# Nanobody design against an ABM domain-containing protein

Target, an ABM domain-containing protein from a Gammaproteobacteria bacterium: MSEKVIEMATIKLLPGKTEQDLLQASEKFQQDFVNGLKGFISRELVHVKDNEYADIVHWQSMEDAKAVLTQEMSSDACMGFFSLMEMDKENPEAGVTHFKSLALYEAGHS

Starting nanobody binder, numbered sequentially along the chain: DVQLQASGGGSVQAGGSLRLSCVASQNIDDFHPMGWYRQVPGSQRERVALIFLSLINYAGSVEGRFTISRDNAKNSIYLQMNNLKPEDSAVYYCRAFDGGIYWGQGTQVTVSS

The predicted pose of the binder on its target:
């Protein structure tokens, strides 16, 4: 039994990289990699502070969210996106947290 | 822009070895995915090897024979090619990611039977 999952990936830009660089690479990443992923629901890239950002992704299941790592090395768009940010050499997933989604409440005005 | 300079190609008999080098014009470190690609005339470039952080990936046709390595102090990657076969003959290119994709010029590898 799979529950929907929220992924939060922290992003700290490398020196000399800009928000515009991140947005350009993010669009390619979405079009060329993320849109093809099994179980992908939605993705929002947010600014936290200074050169720190976060990528918030909704998945159909934990299995779908975890399967992404094995596909990343084959995508130029993914490599281009990752080349803008600090990552832990020994544990590239160190900045990634997964949450089980328990309830989603949306505005009822529409 | 990242400028890449590849070298070390040449002619060798089957079973021989060659070592390719690629030097970047600016500091390249573990955060920059880098790799080697090759192209035979009339075909698309194919990935031979990729190195990113502690992760290394090889094309199946070269696994066990080729070794990619990185020396960040020299802004370089290398491709050690052992037990070369005629089908390894191609122009070899290095590539780096730095937000975008940057290519070096090719170096010819020719393996005679």
């Amino acid at each position: 039994m799979s529950e929907k999952v929220i992924e939060m990936a922290t992003i700290k830009l490398l020196p000399g990289k800009t928000e515009q660089d991140l947005l350009q690479a993010s669009e390619k990443f979405q079009q060329d990699f993320v849109n093809g992923l099994k179980g992908f629901i939605s993705r929002e890239l947010v600014h936290v502070k200074d050169n720190e950002y976060a990528d918030i992704v909704h998945w159909q299941s934990m299995e779908d969210a975890k399967a992404v790592l094995t596909q990343e090395m084959s995508s130029d768009a993914c490599m281009g996106f990752f080349s803008l940010m600090e990552m832990d050499k020994e544990n590239p997933e160190a900045g990634v947290t997964h949450f089980k989604s328990l309830a989603l409440y949306e505005a009822g005005h529409s | 822009d990242v400028q890449l300079q590849a070298s070390g190609g040449g002619s060798v008999q089957a079973g021989g070895s060659l070592r390719l080098s690629c030097v970047a014009s600016q500091n390249i470190d573990d955060f920059h995915p880098m790799g080697w690609y090759r192209q035979v005339p009339g075909s698309q470039r194919e990935r031979v090897a990729l190195i990113f952080l502690s992760l290394i990936n090889y094309a199946g046709s070269v696994e066990g024979r080729f070794t990619i390595s990185r020396d960040n102090a020299k802004n370089s990657i290398y491709l050690q090619m052992n037990n070369l076969k005629p089908e390894d003959s191609a122009v070899y290119y290095c590539r780096a990611f730095d937000g975008g994709i940057y290519w070096g010029q090719g170096t010819q590898v020719t393996v005679s039977s």

All structures and binding outcomes here were predicted by computer, and none was measured.

## Step 1: P33F

Following P33F, the target was predicted to be bound far worse than by the starting design. The binder's P33, in CDR1, had rested against target M79 and S83, and the variant could not be placed reliably. Phenylalanine may have been too bulky against this helix, or the loop may have needed proline's rigidity.

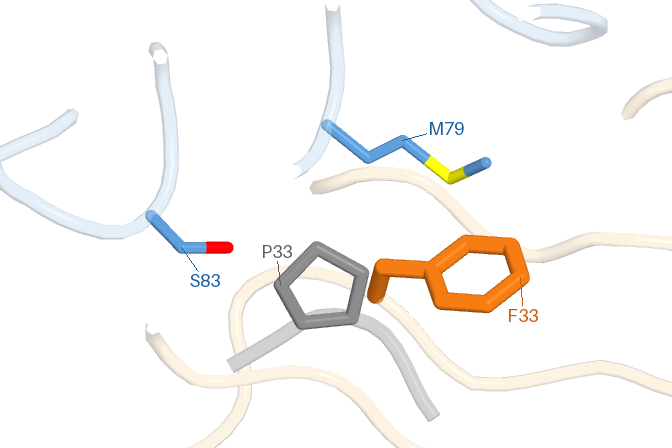
P33F beside target M79 and S83, with the old side chain gray, the new one orange and target residues blue. Each close-up shows one of several predicted models, with close polar atoms joined by dashes; the text follows the consensus of the predictions, so the two can differ.

## Step 2: D98I

D98I likely made a far looser binder than the starting design, which stayed the current lead. In CDR3, D98 had formed a salt bridge with target K17. Isoleucine cannot pair with a lysine's charge, which plausibly explained why the binding position became uncertain.

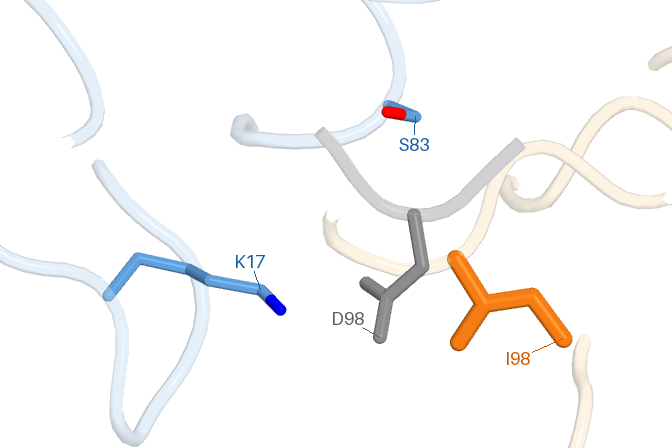
D98I laid onto the earlier design's pose, near target K17 and S83.

## Step 3: F31M + G99D

Once F31M + G99D was in the sequence, predicted affinity was far lower, and no dependable complex emerged. In CDR1, F31 had nestled against target L14, E86 and M87, while in CDR3 the backbone of G99 had hydrogen-bonded to target S83. Losing the ring or crowding the glycine site could each have hurt, but their effects were not separable.

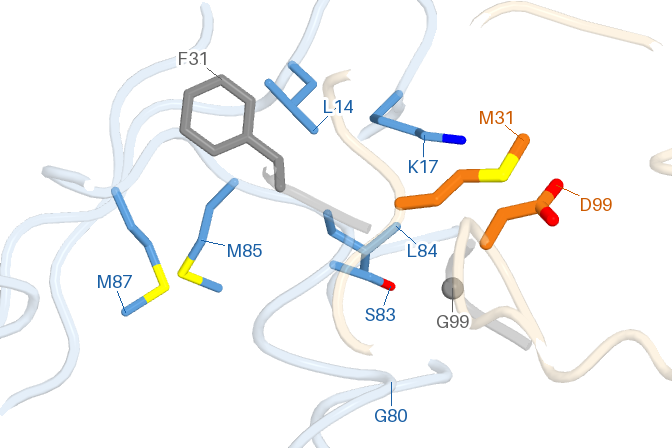
F31M + G99D laid onto the earlier design's pose, near target L14, K17, S83 and M87.

## Step 4: F52Y

The affinity prediction for F52Y was an improvement over the starting design, and this variant became the current lead. In CDR2, F52 had touched target M73, M79, F82 and M87. Tyrosine retained only M79 and F82, while binder L50 also reached M79. The added hydroxyl may have reseated the ring in this hydrophobic patch, though the contacts did not clearly explain the gain.

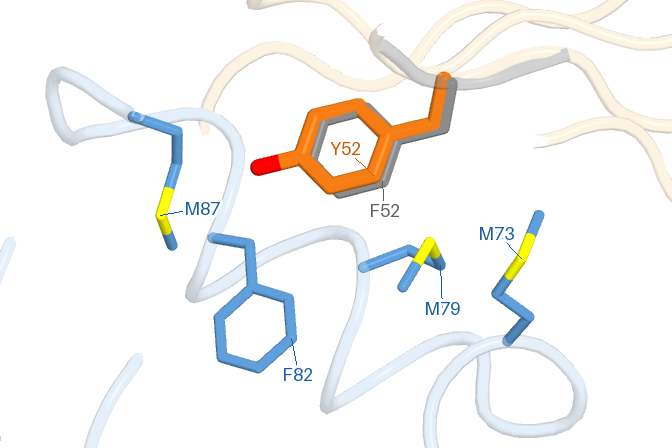
F52Y among target M73, M79, F82 and M87.

## Step 5: D30E

Following D30E, the target was expected to be bound about as well as by the current lead, so D30 stayed. Both acids at this CDR1 position lay against target K89 and formed a salt bridge with it, suggesting that the flexible lysine accommodated either length. Binder Y52 lost touch with target M79 at no evident cost.

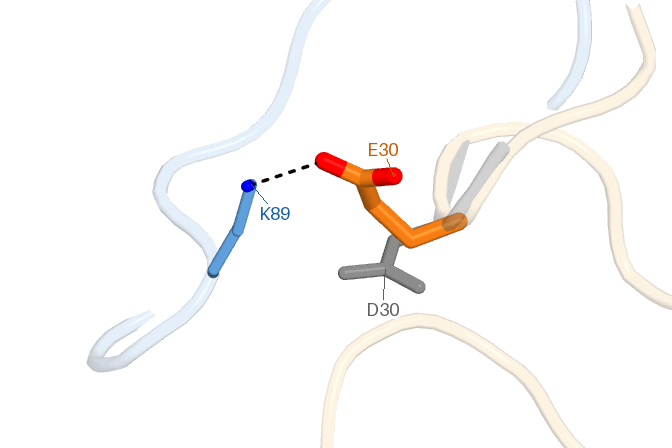
D30E next to target K89.

## Step 6: R95Q + I101G

R95Q + I101G likely made the binder far looser than the current lead, and left its placement unresolved. Both CDR3 residues had engaged target D76, R95 through a salt bridge and I101 through packing. Removing the positive charge and the neighboring bulk probably left that aspartate without a partner, although neither change was tried alone.

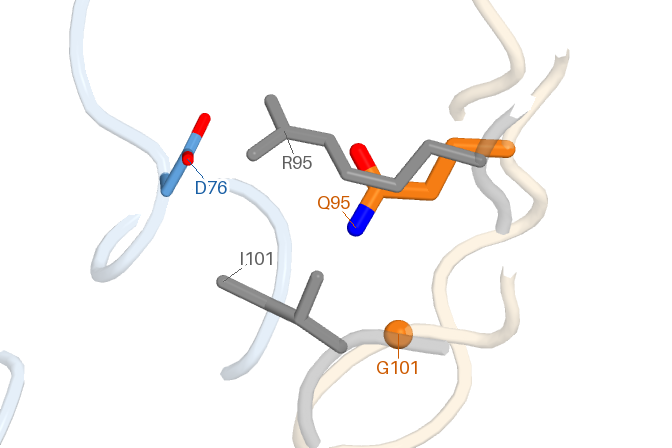
R95Q + I101G around target D76.

## Step 7: G99L

With G99L in the sequence, computed affinity was lower than the current lead's. The backbone hydrogen bond to target S83 disappeared, and the leucine met target D21 instead.

Elsewhere, binder Y37 hydrogen-bonded to target D76, binder Y52 bonded to the backbone of target F82, and binder R47 touched target S74, while binder I101 left D76. These new contacts did not compensate. A side chain at 99 probably displaced CDR3 from the close approach that glycine allowed.

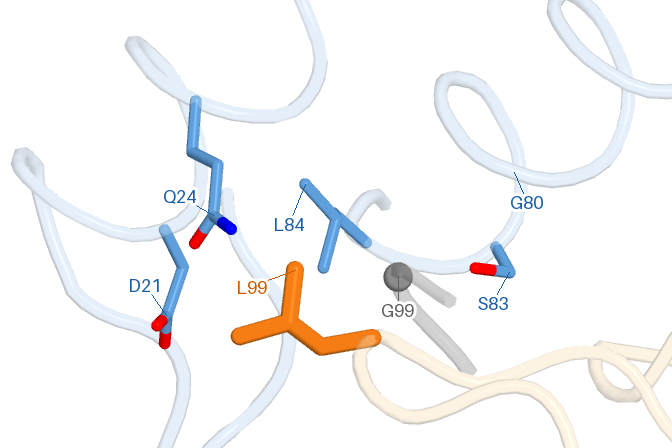
G99L near target D21, Q24, G80, S83 and L84.

## Step 8: D98G

The affinity prediction for D98G was a steep decline from the current lead. Glycine removed the carboxylate that had paired with target K17, and no trustworthy complex was found. Since both a bulky residue and a minimal one had fared badly here, the missing charge seemed a likelier cause than size.

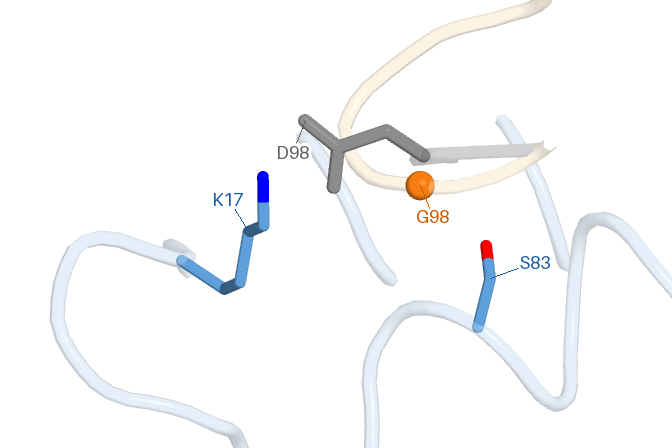
D98G laid onto the earlier design's pose, near target K17 and S83.

## Step 9: F31M + G99I

Following F31M + G99I, the target was predicted to be bound far worse than by the current lead. The binder had no settled position, leaving in doubt both the packing on target L14, E86 and M87 and the backbone bond to target S83. Branched isoleucine may have strained the glycine site, but as in step 3, F31M could have shared the blame.

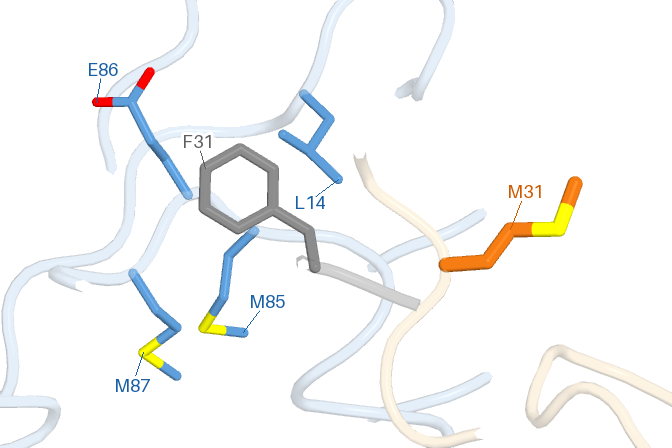
F31M laid onto the earlier design's pose, near target L14, M85, E86 and M87.

## Step 10: L50W

L50W likely loosened binding relative to the current lead. Tryptophan at this CDR2 position touched target M73 and M79, just as leucine had, and binder Y52 gained contact with M73. However, framework residue R47 lost its hydrogen bond to the M73 backbone. The large ring may have pushed that part of the interface apart.

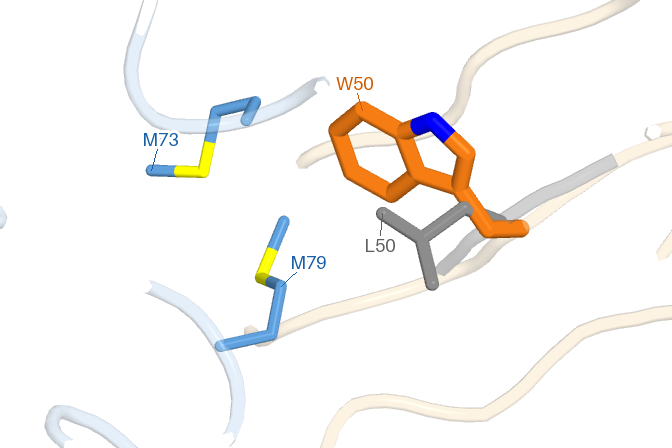
L50W against target M73 and M79.

## Step 11: F31R

Once F31R was in place, predicted affinity was lower than the current lead's. Arginine kept contact with target L14 but lost E86 and M87, and it formed no salt bridge with the glutamate. Binder R47 newly touched target S74. The site appeared to suit a flat hydrophobic ring better than a flexible, charged chain.

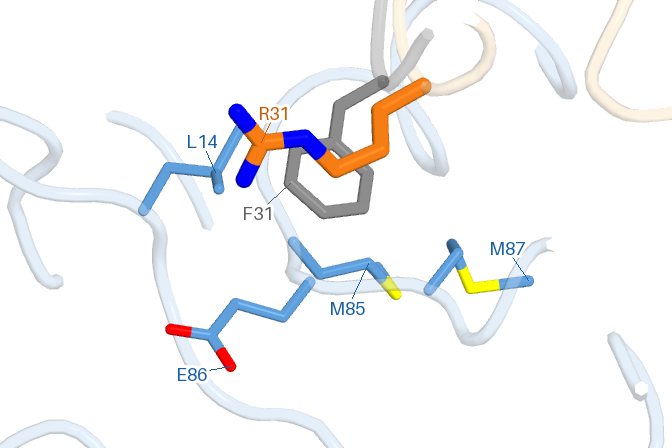
F31R near target L14, M85, E86 and M87.

## Step 12: S54N

The affinity prediction for S54N was an improvement, and the variant took over as the current lead. In the preceding lead, this CDR2 serine had only hydrogen-bonded to the backbone of target K89. Asparagine preserved that bond and also lay against the lysine, so its extra reach may have given a closer fit to the target loop.

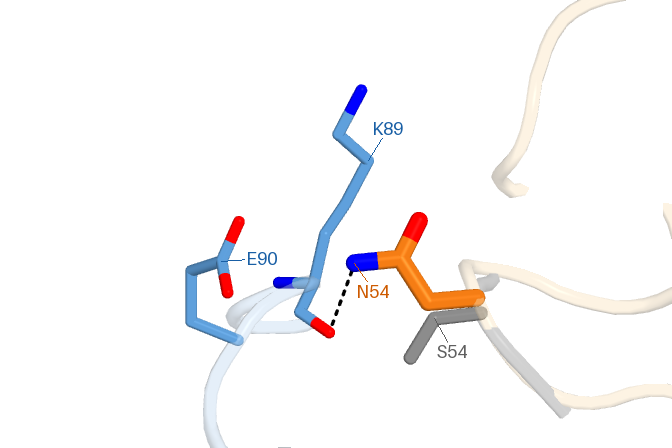
S54N beside target K89 and E90.

## Step 13: F97M

Following F97M, the target was expected to be bound far worse than by the current lead, with no reliable docking position. In CDR3, F97 had covered target D76, M79 and G80. A helical glycine leaves a shallow surface where a ring can lie flat, and methionine, though hydrophobic, probably could not cover it as well.

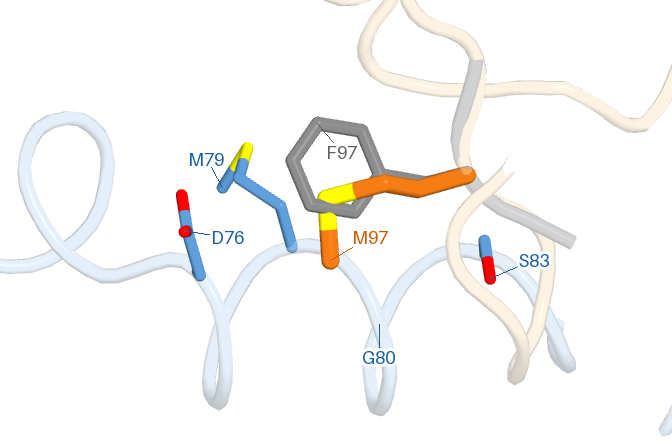
F97M laid onto the earlier design's pose, near target D76, M79, G80 and S83.

## Step 14: F31L + N57M

F31L + N57M likely made a far looser binder than the current lead. Leucine held none of F31's contacts with target L14, E86 and M87. In CDR2, methionine settled against target M73, which N57 had only grazed, and binder Y52 shifted from target M79 to M73. The vacated F31 site was a plausible cause, consistent with step 11, but the changes were not isolated.

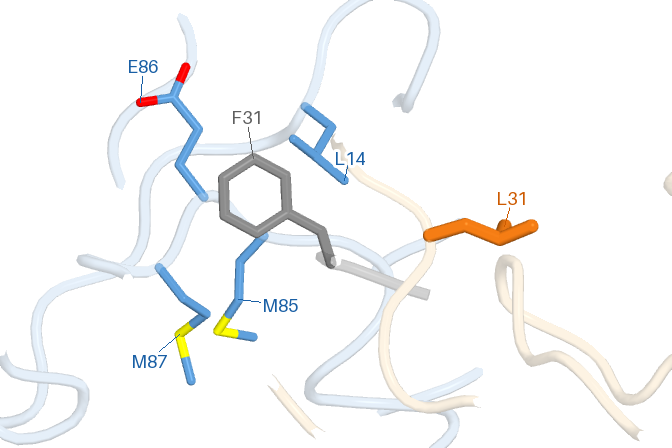
F31L near target L14, M85, E86 and M87.

## Step 15: Y52I

With Y52I in the sequence, computed affinity was far lower than the current lead's, and the complex became uncertain. Y52 had sat against target M79 and F82. Both phenylalanine and tyrosine had supported a defined interface, so this patch probably needed an aromatic ring, which the shorter, branched isoleucine could not mimic.

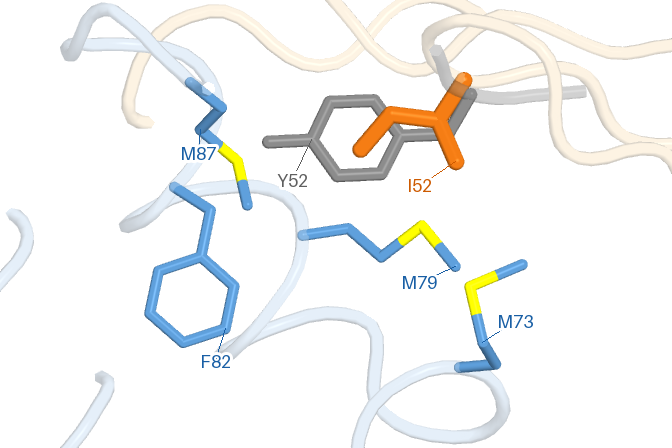
Y52I among target M73, M79, F82 and M87.

## Step 16: I28V + N57Q

The affinity prediction for I28V + N57Q was a large improvement over the current lead, and both changes were carried forward. Neither isoleucine nor valine at CDR1 position 28 made lasting contact with the target, and Q57 only brushed target M73, as N57 had.

Binder Y52 moved from target M79 to M73, but that shift had also accompanied the decline in step 14. The contacts therefore did not explain the gain, and neither change could be credited alone.

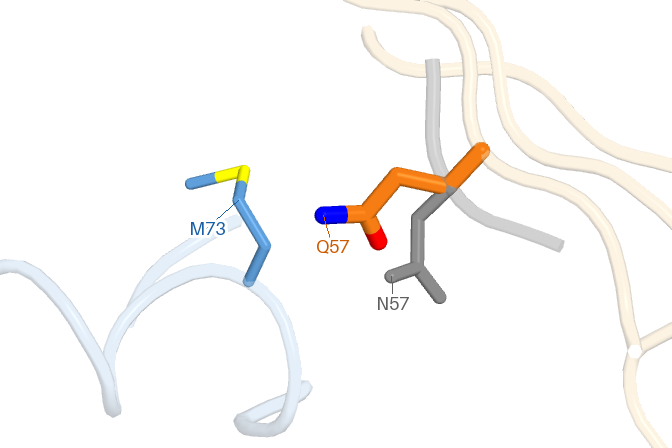
N57Q near target M73.

## Step 17: N54S

Following N54S, the target was predicted to be bound about as well as by the current lead, so N54 was retained. Serine kept the hydrogen bond to the backbone of target K89 but lost the packing against that residue. The advantage of asparagine in step 12 thus seemed to depend on the surrounding sequence.

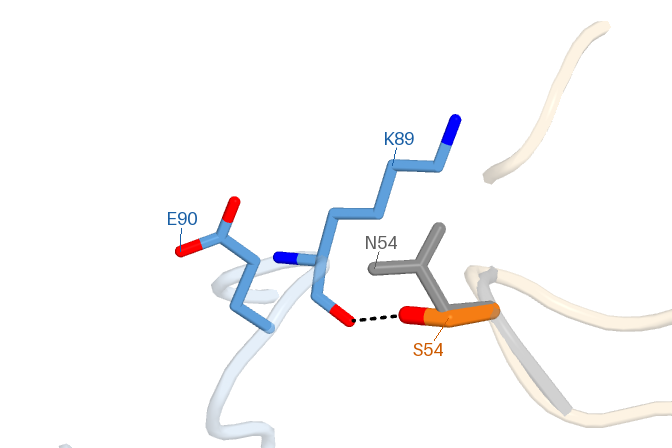
N54S beside target K89 and E90.

## The final design

The best design came from step 16 and carried I28V + F52Y + S54N + N57Q. It was predicted to bind far better than the start, with a confidently modelled interface.

Final sequence: DVQLQASGGGSVQAGGSLRLSCVASQNVDDFHPMGWYRQVPGSQRERVALIYLNLIQYAGSVEGRFTISRDNAKNSIYLQMNNLKPEDSAVYYCRAFDGGIYWGQGTQVTVSS

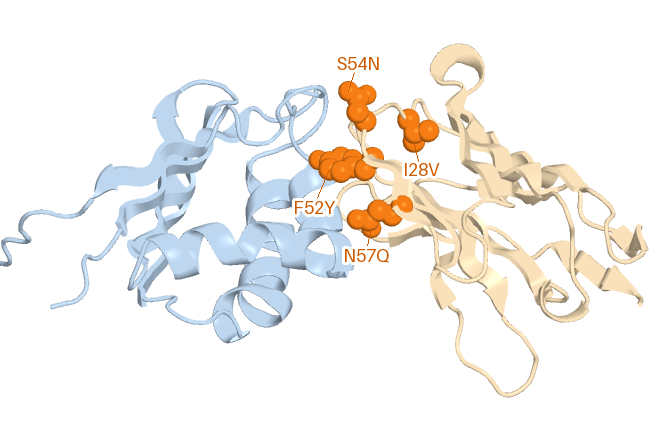
The final complex, with the target pale blue, the binder pale orange and side chains that differ from the start as orange spheres.

## What this target wants from a binder

The predictions favored aromatic rings at three binder positions: F31 against target L14, E86 and M87; residue 52, preferably tyrosine, against the target's M73, M79 and F82 patch; and F97 over target D76, M79 and G80. They also favored complementary charges, with D98 facing target K17, either acid at 30 facing target K89, and R95 facing target D76, although R95 was changed only together with its packing partner I101.

Close approaches suited compact binder residues: P33 against the target helix, G99 bonding to target S83, and leucine over tryptophan at 50. Asparagine or serine at 54 could bond to the target's K89 backbone. V28 and Q57 were favored as a pair, for unclear reasons. Binder R47, L53 and L55 also contacted the target but were never varied.

The predictions argued against replacing the aromatic rings, removing the charge at 98, or adding bulk at 33, 50 or 99, even where a substitution created new contacts.